Fitting a minibinder to the Prp protease

A binder for this site must cover a helical surface where greasy side chains lie close to polar and charged ones, and burying a polar group costs energy unless it finds a partner. The target is the ribosomal processing cysteine protease Prp from Clostridiaceae. All structures and changes in binding described here come from computation, not experiment.

Target sequence: MINIVFTKKHNCFVSFNINGHAGFSEEGYDVVCSAVSALAYTFANGITEIVGANAEISICDGFLSLDLKNEAVSNIEKCQILMKTMLSGMQNMEINYGDYIKVEIEEVQ

Starting binder, 82 residues: SSAARERLRRDLEAVIRAMAIAAQQAQRALRESKDDPERRAKIRRFLERIAEKLEDLGRAHPDVSDETRELLEAIRRILRAN

Modelled complex:
């Protein structure tokens, strides 16, 4: 199962974590891996390259995290379209692949 | 099954639409960075990476090859204009 957690602080998304191994293969499972990979790398790179945000990014097998907690509020706000678009894409995947993907939004103070 | 293939196609189209929004944000950023060659180079490399992912998706999933090709053409127009 792939666990996807977006963290919201003061009504802004400030981080996401993608953790877990999708396990093993059916055709539907290939879609999950392809879609998660396309969304995760596209939007993580968009945050660093389009906005130019100082994001802490960790990537390894079955894990991707991005964290804006030390970034300026103005740059966090510029990331919100990208964050919301990524979240929407992951939530759409969860509708059909909820046995393989779980998407959560965590609110912090 | 045909129902499973139709779900696959719809889900990949949604991913491609999300990537199109990222490309639109990159295009906006290019318009806003005309005096910053280093930033423009970074944004152009981002668009090139999206194009590479779209090529991979279209090859792996022929059911969305038209959708990937349409976005690829849009990205190439952005790159030529900027």

The binder faces the target with its first two helices and a loop. Every swap is in the binder, and each variant is compared with the template, the best design so far.

Q: Binder Ala26 rests on target Ile50, and the binder's own Ile50 on target Thr42. Do A26I and I50A together compromise recognition?

A: Yes, predicted recognition suffers badly, and no reliable pose emerges. Crowding at 26 or a cavity at 50 could be responsible.

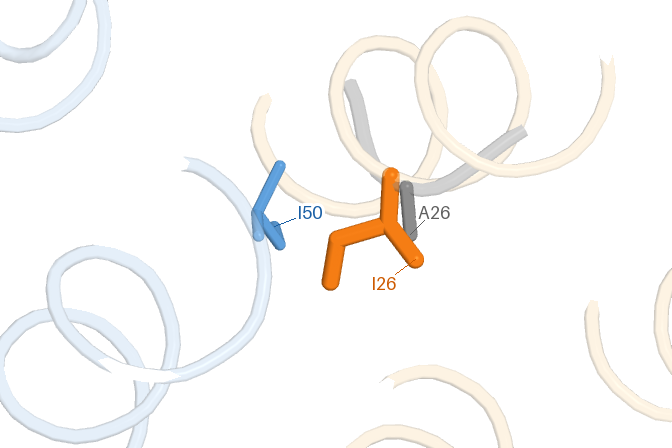
A26I beside target Ile50, overlaid on the earlier pose, with the old side chain gray, the new one orange and target residues blue. Here and below, any dashes link polar atoms that lie close in one sampled model; the text goes by what most predictions agree on, which may be fewer bonds.

Q: Binder Gln25 lies against target Ile50, Ile81 and Leu82. How would Q25I change engagement?

A: It weakens predicted engagement and leaves the docking uncertain. Despite the greasy surroundings, isoleucine may lack glutamine's reach and shape.

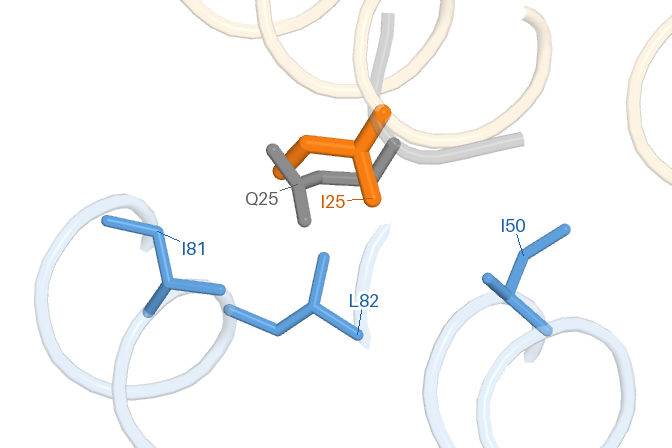
Q25I with target Ile50, Ile81 and Leu82.

Q: Binder Leu12 touches target Val31, while binder Phe46 covers Thr42, Asn45, Gly46 and Ile50. Does the L12F, F46L variant outperform the template?

A: No, it is predicted to underperform. Phe12 adds target Ala35, and Leu46 trades Thr42 for Glu49, while binder Arg7 leaves Asn96. Leucine may cover this patch less well than a ring, but neither swap is isolated.

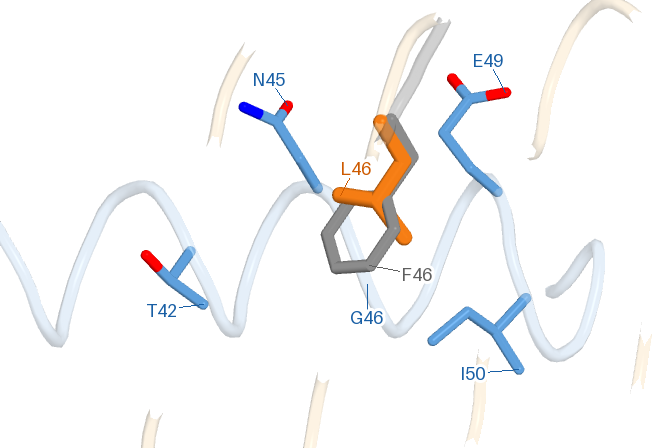
F46L with target Thr42, Asn45, Gly46, Glu49 and Ile50.

Q: Binder Val15 meets target Ala35 and Leu39, and binder Ala18 meets Phe43. Do V15A and A18V compromise recognition?

A: Yes, severely in the model, which finds no convincing placement. Shrinking one side chain and enlarging the other probably spoils a close fit.

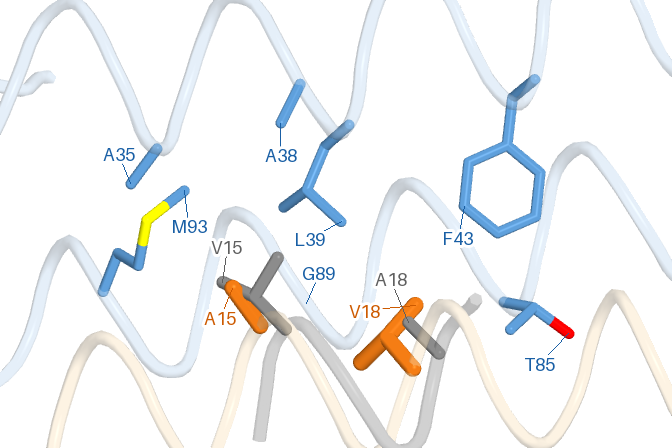
A18V and V15A near target Ala35, Leu39 and Phe43.

Q: Binder Lys42, in helix 2, grazes target Glu49. How would K42P change engagement?

A: Computed engagement weakens, with no dependable pose. Proline removes the positive charge and a backbone hydrogen-bond donor, so it may distort the helix.

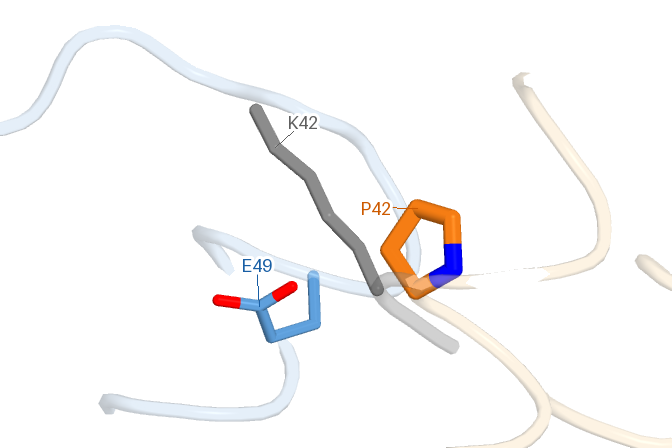
K42P with target Glu49.

Q: Binder Val15 contacts target Ala35 and Leu39, and binder loop residue His61 hydrogen-bonds to Ser34. Does the V15A, H61V variant outperform the template?

A: No, it is expected to bind far worse, and its position is unresolved. Alanine offers less surface and valine's side chain cannot hydrogen-bond, so either could contribute.

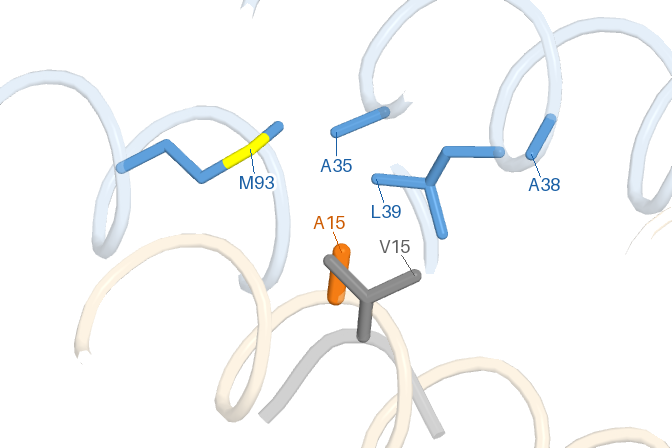
V15A with target Ala35, Ala38, Leu39 and Met93.

Q: Binder Arg7 leans on target Asn96. Does R7S compromise recognition?

A: Yes, predicted recognition falls. Serine only brushes Asn96, suggesting that this position needs length.

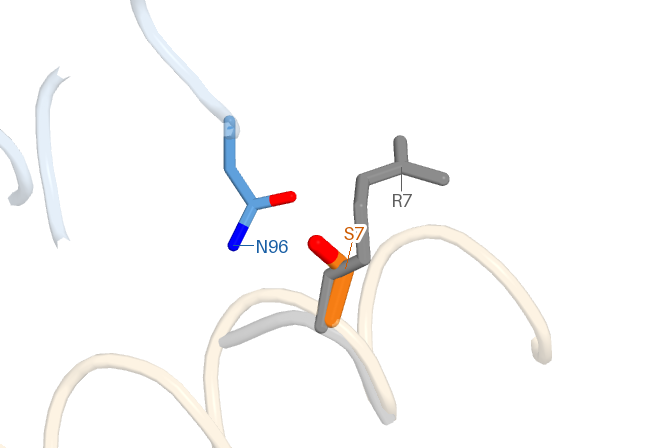
R7S with target Asn96.

Q: Binder Arg7 reaches target Asn96, and binder Gln25 reaches Ile50, Ile81 and Leu82. How would R7I with Q25N change engagement?

A: The pair sharply weakens modelled engagement and yields no trustworthy pose. Both replacements are shorter and may fall short of their partners.

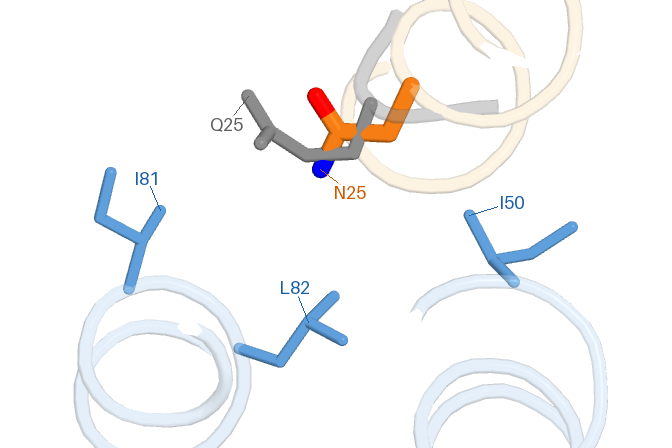
Q25N with target Ile50, Ile81 and Leu82.

Q: Binder Ile21 sits on target Thr85, while binder Leu57 skims Ser34 and Ala38. Does the I21L, L57V variant outperform the template?

A: No, it falls far behind in the prediction, without a settled pose. These sparse contacts do not explain so large a loss from two conservative swaps.

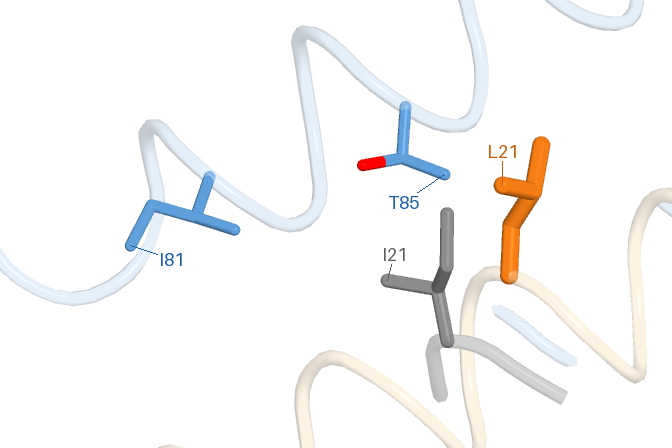
I21L with target Ile81 and Thr85.

Q: Binder Leu12 contacts target Val31, and binder Ala22 abuts Phe43. Do L12I and A22Y compromise recognition?

A: Yes, the computed loss is large, and no credible docking remains. Tyrosine may be too bulky beside Phe43, although L12I could share the blame.

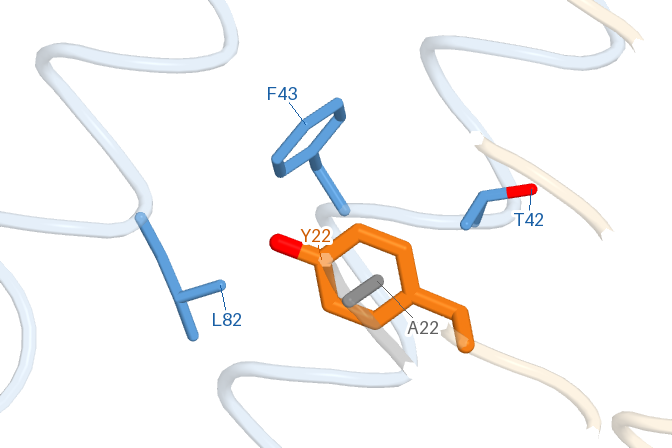
A22Y with target Thr42, Phe43 and Leu82.

Q: Binder Asp11 hydrogen-bonds to target Asn96 and Tyr97 and presses against the latter. How would D11A change engagement?

A: It greatly strengthens predicted engagement, and this variant becomes the template. Ala11 still touches Tyr97, which now also meets binder Arg7 and forms a backbone hydrogen bond with binder Leu8. Binder Arg10 bonds to Asn96. Partly burying aspartate's charge probably cost more than its hydrogen bonds repaid.

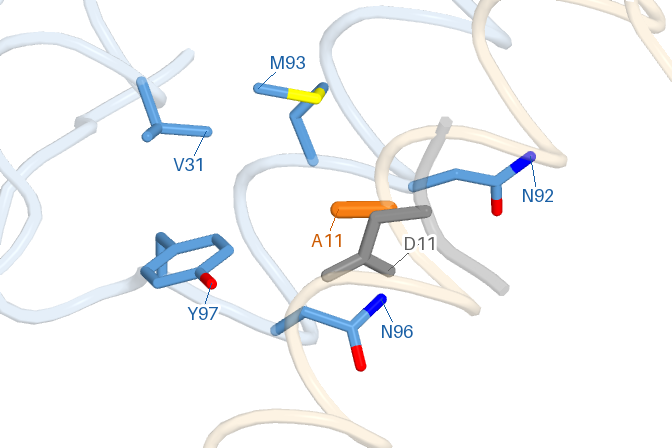
D11A with target Val31, Asn92, Met93, Asn96 and Tyr97.

Q: Besides its backbone bond to target Tyr97, binder Leu8 touches Val31. Does the L8F variant outperform the template?

A: No, its predicted binding is poorer. Phe8 keeps Val31 but loses the bond. Binder Val15 gains Ala35, while Arg7 leaves Asn96 and His61 leaves Val31, so the ring may nudge the binder out of place.

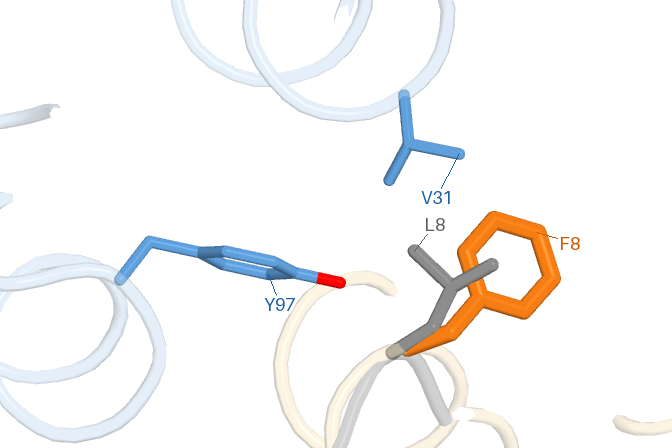
L8F with target Val31 and Tyr97.

Q: In this template, binder Gln25 contacts target Ile81 and Leu82. Does Q25L compromise recognition?

A: Yes, according to the model. Leucine keeps both partners and binder Val15 gains Ala35, but binder Ala26 loses target Ile50, and Arg7 and Arg10 lose Asn96. Like the other replacements here, leucine may seat the helix less well than long, unbranched glutamine.

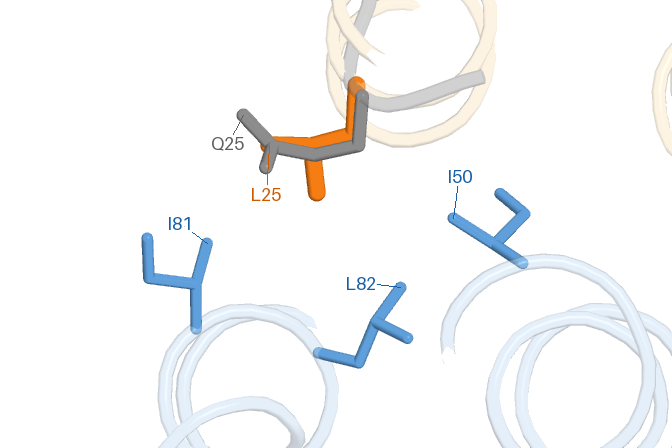
Q25L with target Ile50, Ile81 and Leu82.

Q: Binder Lys53, in helix 2, has no lasting contact with the target. How would K53I change engagement?

A: Predicted engagement becomes much stronger, and the swap joins D11A in the template. Ile53 settles on target Ala38, while binder Ala11 gains Met93 and Asn96, and Leu12 gains Val31. A compact hydrophobic group likely suits this nonpolar spot better than a flexible charged one.

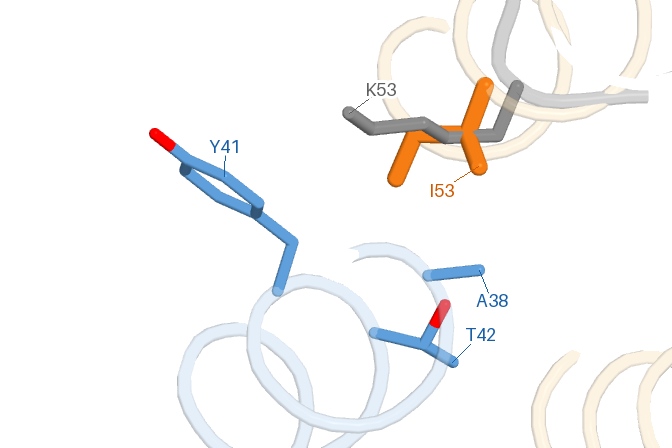
K53I with target Ala38, Tyr41 and Thr42.

Q: Binder Val15 now nestles among target Ala35, Leu39 and Met93. Does the V15A variant outperform the template?

A: No, it is predicted to underperform by a wide margin. Alanine retains only Leu39, and binder Ala11 loses Asn96. Valine's extra methyl groups apparently fill this hollow, consistent with both earlier variants containing V15A.

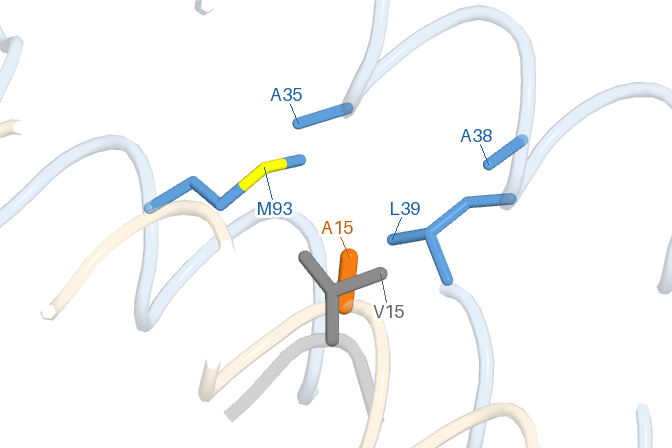
V15A with target Ala35, Ala38, Leu39 and Met93.

Q: Binder Ala14 touches target Asn92, and binder Lys42 just reaches Glu49. Do A14Q and K42R compromise recognition?

A: No, computed recognition improves, and both swaps enter the template. Gln14 adds a hydrogen bond to Asn92. Arg42 forms a salt bridge with Glu49 and a hydrogen bond to the backbone of target Thr48. Both plausibly help by pairing polar groups, but their shares are unknown.

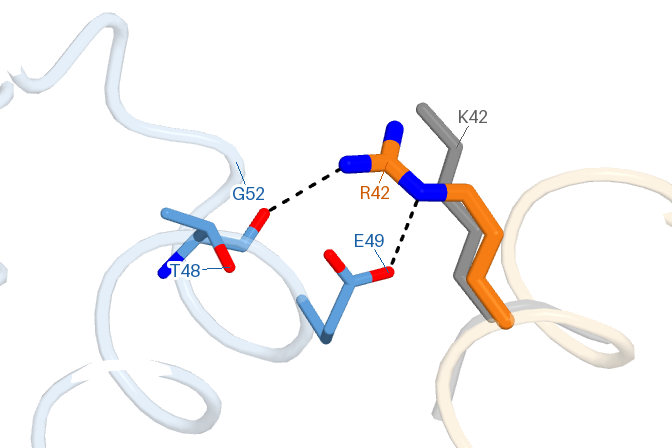
K42R with target Thr48, Glu49 and Gly52.

Q: Binder Leu8 still has its Val31 contact and backbone bond to target Tyr97. How would L8F change engagement in this template?

A: It weakens predicted engagement. Phe8 keeps both interactions and adds packing against Tyr97, and binder Leu12 gains Ala35. However, binder Arg7 loses Tyr97 and Gln25 loses target Ile50. Since the bond survives this time, a shift caused by the ring better fits both L8F results.

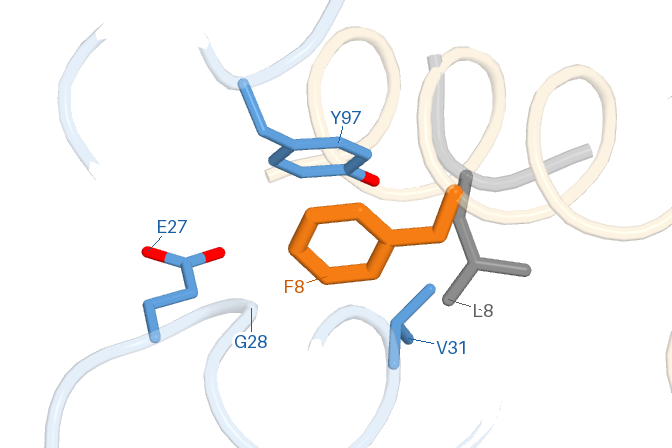
L8F with target Glu27, Gly28, Val31 and Tyr97.

Q: Binder Ala4 scarcely meets target Tyr97, and binder Ala60 has no regular partner. Does the A4R, A60K variant outperform the template?

A: No, they are predicted to perform about alike, so the template stays. Arg4 touches target Glu27 without a salt bridge, and Lys60 grazes Ser34. These peripheral contacts probably add little.

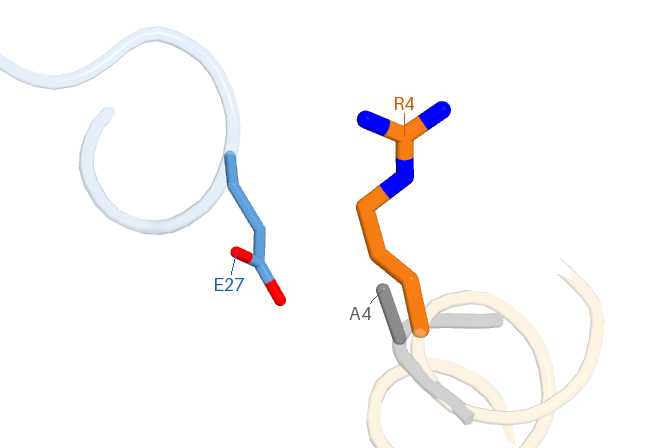
A4R with target Glu27.

The best design overall carries D11A, A14Q, K42R and K53I. It is predicted to bind far better than the start, with a confidently modelled interface.

Final binder: SSAARERLRRALEQVIRAMAIAAQQAQRALRESKDDPERRARIRRFLERIAEILEDLGRAHPDVSDETRELLEAIRRILRAN

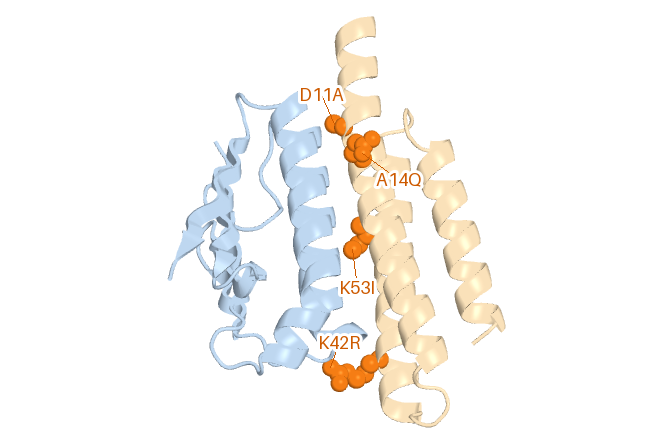
The final complex, with the target pale blue, the binder pale orange and side chains that differ from the start as orange spheres.

The predictions favor a closely fitted nonpolar center. Single swaps support a small, uncharged residue at binder position 11 against target Met93, Asn96 and Tyr97, valine at 15 among Ala35, Leu39 and Met93, and isoleucine at 53 on Ala38 and Tyr41. They also favor keeping binder Arg7, Leu8 and Gln25.

Paired swaps give less certain support to binder Ala18 and Ala22 beside target Phe43, Ile21 on Thr85, Ala26 on target Ile50, and Phe46 and Ile50 over Thr42. Around the edge, the modelled interface pairs binder Gln14 with Asn92, Arg42 with Glu49 and Thr48, and His61 with Ser34.

The predictions argue against aspartate at 11, lysine at 53, alanine at 15, phenylalanine at 8, proline at 42 and shorter side chains at 7 or 25. Added hydrophobicity appears useful only where the shape fits.